Q: The target is a bacterial group 1 truncated hemoglobin: MRKTFVLAAIAAFTLVGSAFAQDATPPGEKPVDPYTPSPANAGAAPLTDPAAFQAFHGKEGLTRIAGDLVDRSIADPRIKDIFATTDVPRLKRTLAEQFCYVLGGGCVYSGRDMAAVHKDMGVTNRDFNALVENLQWAMDKEGVPFAVQGKLLAKLAPMQRKVVER

The starting design is an 87-residue minibinder: NILRYFLIFLMYFFEKYPDLSEEEQDEAIEFFHNLRKKVKKKSGGSGFSKDELRKIFNEIVKKIDPEYADFYKDLFDEFLEFIEEME

Predicted starting complex, target first:
Amino acid sequence: MRKTFVLAAIAAFTLVGSAFAQDATPPGEKPVDPYTPSPANAGAAPLTDPAAFQAFHGKEGLTRIAGDLVDRSIADPRIKDIFATTDVPRLKRTLAEQFCYVLGGGCVYSGRDMAAVHKDMGVTNRDFNALVENLQWAMDKEGVPFAVQGKLLAKLAPMQRKVVER
Amino acid sequence: NILRYFLIFLMYFFEKYPDLSEEEQDEAIEFFHNLRKKVKKKSGGSGFSKDELRKIFNEIVKKIDPEYADFYKDLFDEFLEFIEEME
């Protein structure tokens, strides 16, 4: 009982630690108003087959893709203005977590729900198309096949229609 | 060039039809992938105007899926108008 209780407390602390880490500001990021973390905040259910996640080169590949997407987008004159006040390290981290989660990689998504994220960005359809082009460039750079890129887009596309003005 | 629009076209399709099952999404992905490959083969890369691309697209969809060819033709025309607003 005492050993089992200690192990359960450690496991609970680990889970609470993930939620608690969401409340604590990671190094290099700005403080954010409190919110309730949830897997549902990622905006889509994960794939059950890890083949797509592996074709993205796992979490490490998705971290590079998210980083390259953001770096290219903040330099892109078509859309850079929507990032003028963006917490870039936080955006890169939460995008990598989101991609990992929806591809079935088992990451914890620690960001806000999709409505809150899109509202804060003010994304239009024109901005969105430019973002998809930048994402495609980042995925192509990592050698992700078109069909595998399509699986990520199938997860992301329905999220945006709920918040973007046509 | 224009061939890179096929991922954006696939995204446009998924935005329009957000309630597809994973199986239906996988079928659409395979169809768009096959379509992109056939257009690339005919174009030799980026040598086509939008009007030429529309014509080739329509020829290919008629061969691949004659029952739904008009649907894909109308969807592609709608998509091309959509991306013209972004240029």
């Amino acid at each position: 009982m005492r050993k089992t209780f200690v192990l359960a407390a450690i496991a609970a602390f680990t889970l609470v630690g993930s939620a608690f880490a969401q409340d604590a500001t990671p190094p290099g990021e700005k403080p954010v108003d409190p919110y309730t973390p949830s897997p549902a905040n990622a905006g889509a259910a994960p794939l059950t087959d890890p083949a797509a996640f592996q074709a993205f080169h796992g979490k490490e590949g998705l971290t590079r893709i998210a980083g390259d997407l953001v770096d290219r987008s903040i330099a892109d004159p078509r859309i850079k203005d929507i990032f003028a006040t963006t917490d870039v390290p936080r955006l890169k981290r939460t995008l990598a977590e989101q991609f990992c989660y929806v591809l079935g990689g088992g990451c914890v998504y620690s960001g806000r729900d999709m409505a809150a994220v899109h509202k804060d960005m003010g994304v239009t359809n024109r901005d969105f198309n430019a973002l998809v082009e930048n994402l495609q460039w980042a995925m192509d750079k990592e050698g992700v096949p078109f069909a595998v890129q399509g699986k990520l887009l199938a997860k992301l596309a329905p999220m945006q229609r709920k918040v973007v003005e046509r | 060039n224009i061939l890179r629009y096929f991922l954006i076209f696939l995204m446009y399709f998924f935005e329009k039809y957000p309630d597809l099952s994973e199986e239906e999404q996988d079928e659409a992905i395979e169809f768009f992938h096959n379509l992109r490959k056939k257009v690339k083969k005919k174009s030799g890369g980026s040598g086509f105007s939008k009007d030429e691309l529309r014509k080739i697209f329509n020829e290919i969809v008629k061969k691949i899926d004659p029952e739904y060819a008009d649907f894909y033709k109308d969807l592609f025309d709608e998509f091309l108008e959509f991306i013209e607003e972004m240029e």

Where do they meet?

A: Binder helices 1 and 2 lie across a largely helical target surface from N125 to R161, and helix 4 reaches its N125 end. Residues numbered above 100 are always the target's. All structures and outcomes here are computed predictions, not measurements.

Q: With the starting design as the current lead, what does F6M+L10I+I29E do?

A: It is predicted to destabilize the complex severely. In the lead, F6 and L10 rest on F146, and I29 on A147, G150 and K151. The variant has no reliable pose, though a charge on that mostly nonpolar patch could be costly.

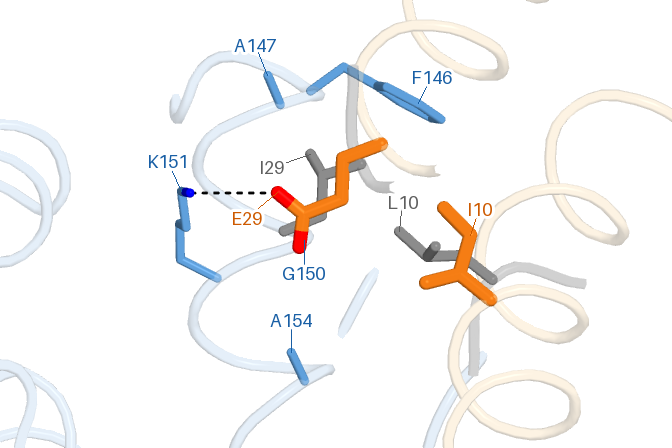
I29E and L10I near target F146, A147, G150 and K151, with old side chains gray, new ones orange and target residues blue. In every panel, a dashed line is a polar contact in that particular model; the text goes by what most predictions agree on, which may be fewer bonds.

Q: And F6Y+E15A?

A: This pair is predicted to destabilize the complex. In helix 1, Y6 and L10 both lose F146, while A15 touches A157 and lacks E15's backbone hydrogen bond to R161. Either loss could matter.

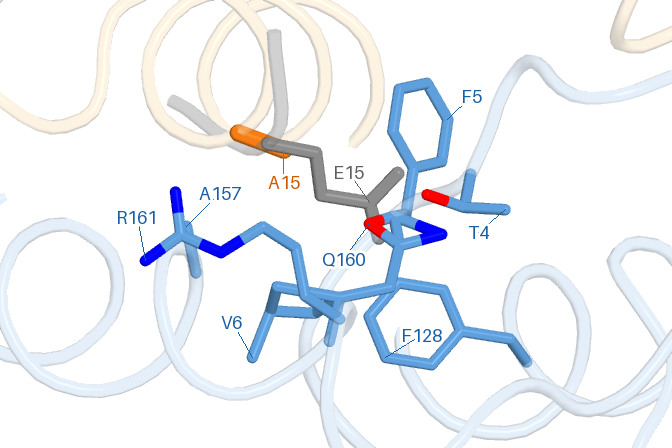
E15A near target A157, Q160 and R161.

Q: What about H33I+M86E?

A: Destabilization is predicted. I33 keeps F146 and adds A147, but in helix 4, E86 retains only N125, where methionine also reached R126 and N129. That loss may outweigh the gain.

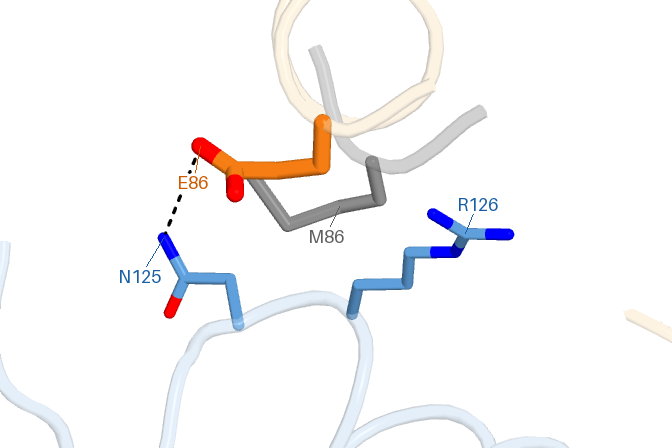
M86E near target N125 and R126, with the old binder laid onto the new pose.

Q: How does E22F+I29Y fare?

A: It is predicted to destabilize the complex greatly. In the lead, these helix 2 residues meet target L47 and the G150 patch. Tyrosine may be too bulky there, but the variant's placement is too uncertain to tell.

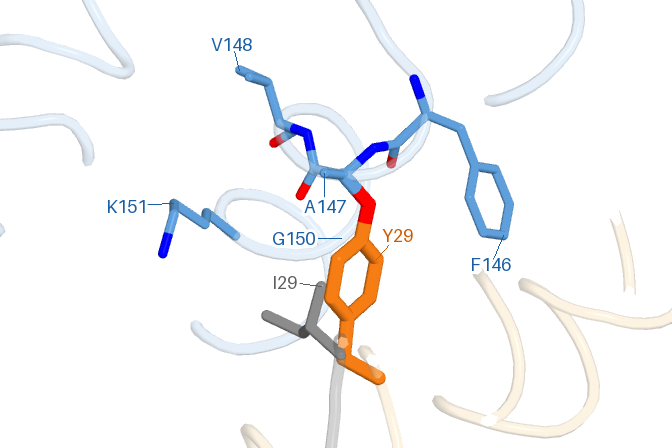
I29Y near target A147, G150 and K151.

Q: What happens with E15Y+R36K?

A: Predicted stability is essentially unchanged, so the lead stays. Y15 keeps the backbone hydrogen bond to R161 and lies against it and Q160. K36, long and positive like arginine, still rests on F146.

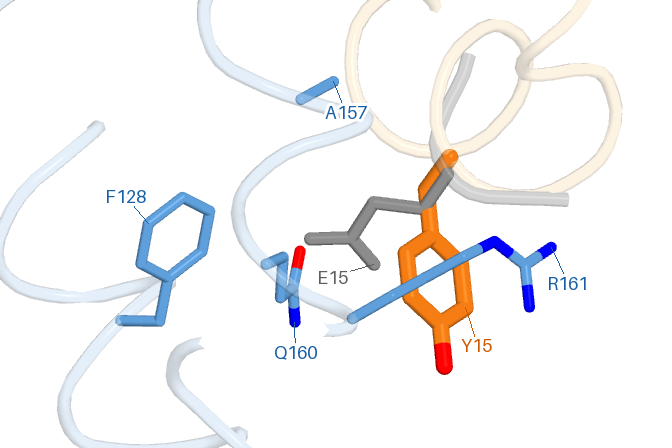
E15Y near target A157, Q160 and R161.

Q: And L7A+F14I+R36F?

A: A large destabilization is predicted. L7 nestles among Q136, F146, Q149 and L153, whereas alanine only grazes the target. I14 keeps A154 and adds A157, F36 loses F146, and the binder shifts. Removing leucine's bulk plausibly loosens the fit.

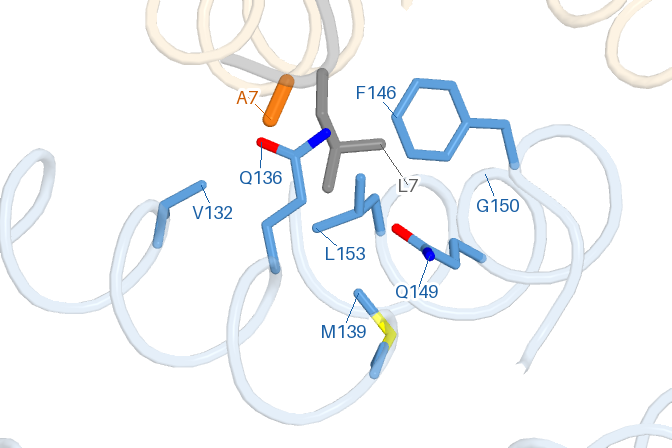
L7A near target V132, Q136, F146 and L153.

Q: What does R4K+F6H+F82K do?

A: Together they are predicted to destabilize the complex. Position 4 stays marginal, H6 still meets F146, and K82 loses N125, while M86 loses R126. More polar residues may replace the phenylalanines poorly.

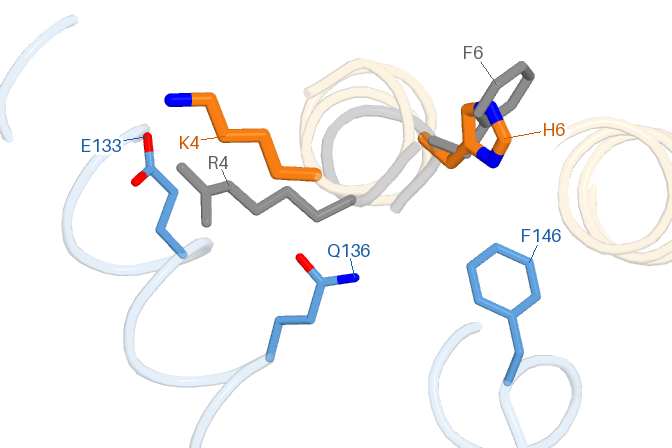
R4K and F6H near target E133, Q136 and F146.

Q: What about R4E+L7W+R36L?

A: The prediction is a sharply destabilized complex. E4 has no lasting contact, L36 keeps F146, and W7 adds G150 to leucine's partners. Helix 4 meanwhile loses contacts with N125 and R126, so tryptophan's bulk may disturb the seating.

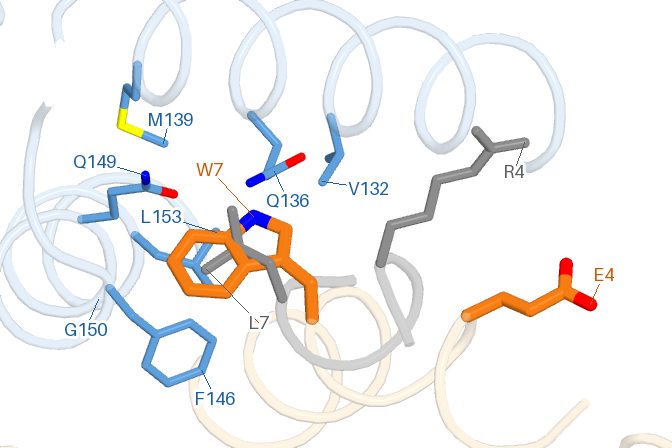
L7W and R4E near target Q136, F146, G150 and L153.

Q: And D26E+F82H?

A: These are predicted to destabilize the complex. D26 forms a salt bridge with K151, which the longer glutamate only brushes, and H82 loses N125. Keeping a charge need not preserve the geometry of an ion pair.

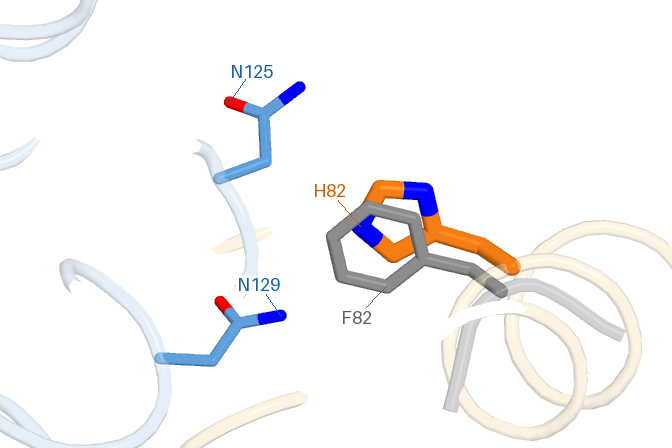
F82H near target N125 and N129.

Q: How does K16L+I29V fare?

A: The complex is predicted to be destabilized. Position 16 makes no steady contact either way. V29 keeps A147 and G150 but loses K151, making valine's shorter reach the likelier cause.

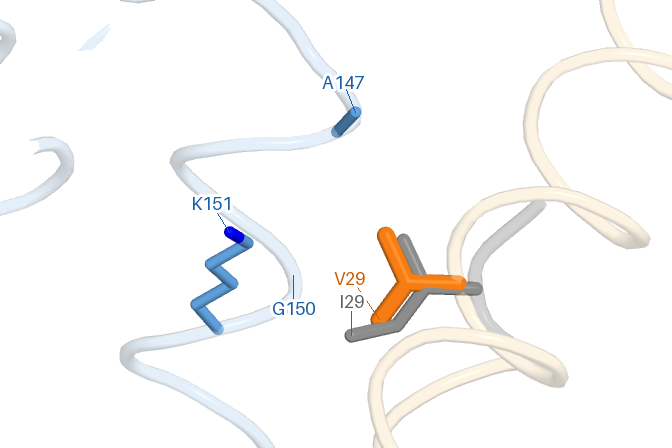
I29V near target A147, G150 and K151.

Q: What happens with R4S+H33D?

A: It is predicted to stabilize the complex and becomes the current lead. S4 only skims Q136, as arginine did, and D33 still meets F146. Elsewhere, binder Y12 gains a hydrogen bond to N129 and I8 reaches V132, while P18, Q25 and F82 lose contacts. Helix 1 may settle differently, but neither mutation can be credited alone.

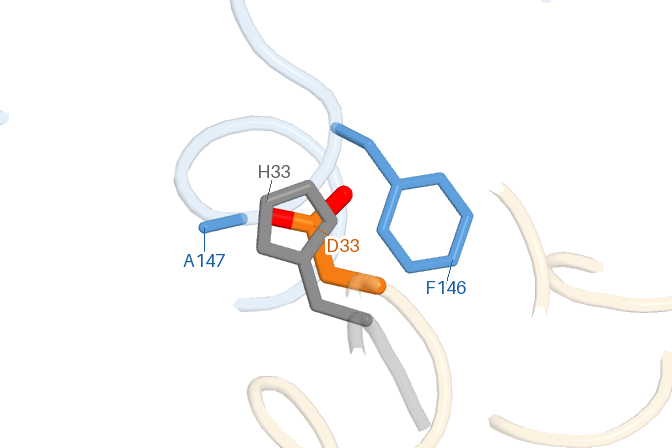
H33D near target F146 and A147.

Q: On that lead, what does F6D+I8D+F32E do?

A: Strong destabilization is predicted. D6 leaves F146 for Q136, D8 loses V132 and E133, E32 moves against F146, and the pose shifts. Carboxylates are costly to strip of water, so they probably suit these hydrophobic positions poorly.

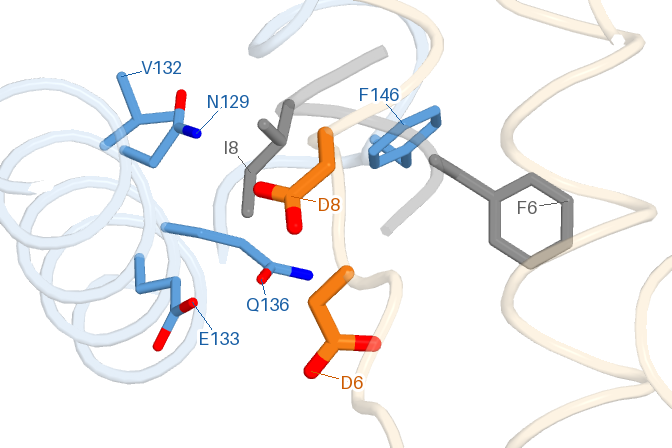
I8D and F6D near target V132, E133, Q136 and F146.

Q: And L3E+I8L+E15S?

A: This set is predicted to stabilize the complex, so it is carried forward as the current lead. Where L3 only grazed Q136, E3 makes a backbone hydrogen bond, and S4 now bonds to Q136 too. L8 adds N129 to V132 and E133. S15 trades the lead's salt bridge with R161 for a hydrogen bond to Q160. These gains may together outweigh losing that bridge and Y12's bond.

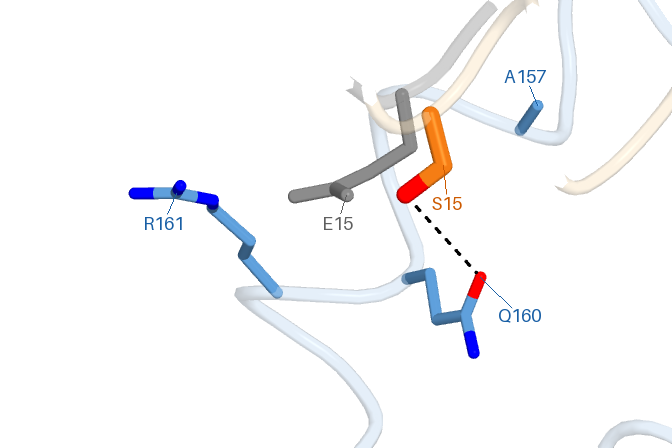
E15S near target A157, Q160 and R161.

Q: What about L7M+L10D?

A: It is predicted to destabilize the complex heavily. M7 keeps leucine's partners and adds Q149, but D10 scarcely reaches F146, and S15 loses its bond to Q160. A charge beside F146 and L153 is the likelier problem.

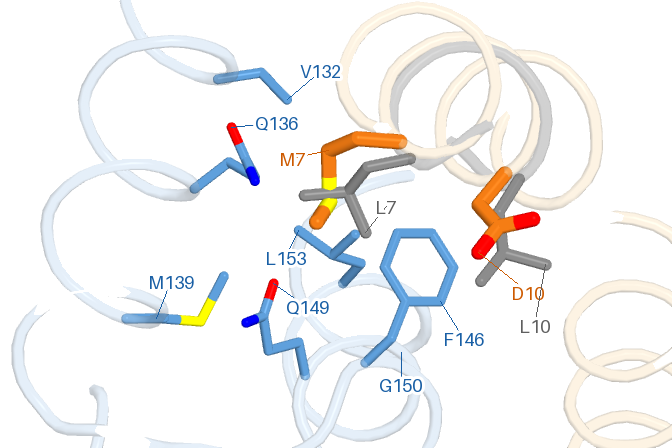
L7M and L10D near target V132, F146 and L153.

Q: How does M11A+P18L fare?

A: No appreciable change in stability is predicted, and the lead stands. M11 spans F128, V132, L153 and A157, while alanine keeps only L153. In the loop, L18 adds R161 to proline's contact with P158. That might compensate, but the contacts leave the tolerance largely unexplained.

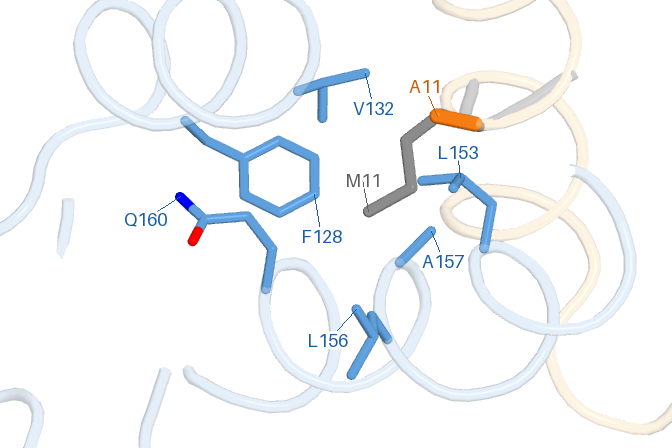
M11A near target F128, V132, L153 and A157.

Q: And E3A+F14W?

A: The pair is predicted to destabilize the complex markedly. Both A3 and S4 lack the hydrogen bonds to Q136. W14 adds L153 to A154, while L7 loses F146 and L153, suggesting that the larger ring may displace helix 1.

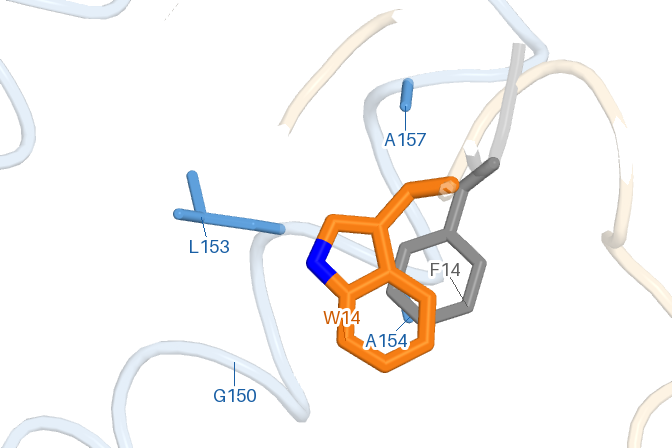
F14W near target G150, L153, A154 and A157.

Q: What does E22K+I29L+M86I do?

A: A destabilized complex is predicted. K22 gives up target L47 and a hydrogen bond to target T48. L29 loses A147, and I86 keeps its packing but loses a backbone hydrogen bond to R126. Any of these could contribute.

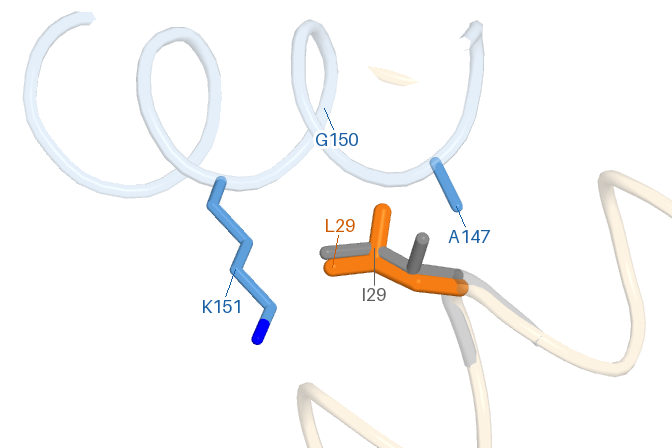
I29L near target A147, G150 and K151.

Q: What about L8F+F14L+F32Y?

A: They are predicted to destabilize the complex substantially. F8 and L14 keep their predecessors' partners, Y32 remains at the fringe of F146, and L7 loses V132. So little contact change does not explain so large a drop.

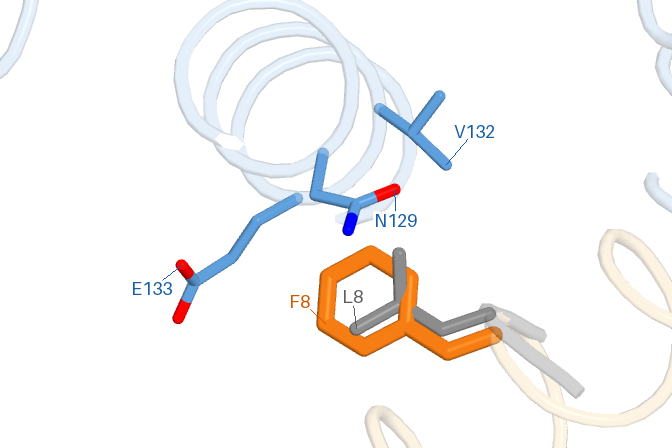
L8F near target N129, V132 and E133.

Q: Which design comes out best overall?

A: The one carrying R4S+H33D and L3E+I8L+E15S. It is predicted to stabilize the complex greatly relative to the start, with a confidently modelled interface.

Its sequence is: NIESYFLLFLMYFFSKYPDLSEEEQDEAIEFFDNLRKKVKKKSGGSGFSKDELRKIFNEIVKKIDPEYADFYKDLFDEFLEFIEEME

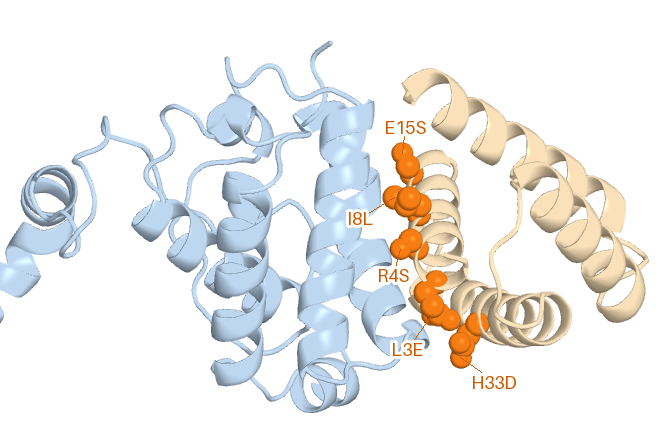
The final complex, with the target pale blue, the binder pale orange and side chains that differ from the start as orange spheres.

Q: What does this target want from a binder?

A: The predictions favor a closely fitted hydrophobic face on helix 1: F6 and L10 against F146, L7 between V132, F146 and L153, L8 over V132, and F14 on A154. On helix 2, they favor I29 across A147, G150 and K151. M11 touches much of the site, yet alanine is tolerated there alongside P18L.

Around that core, they favor polar partners: E3 and S4 for Q136, S15 for Q160, D26 for K151 and E22 for target T48. D33 and a long positive residue at 36 flank F146, while F82 and M86 cover the N125 end.

They argue against acidic residues at binder positions 6, 8, 10 and 29, and against changing size or shape at 7, 14 and 29, even when that adds contacts. Because every variant combines mutations, these preferences for individual positions remain inferences.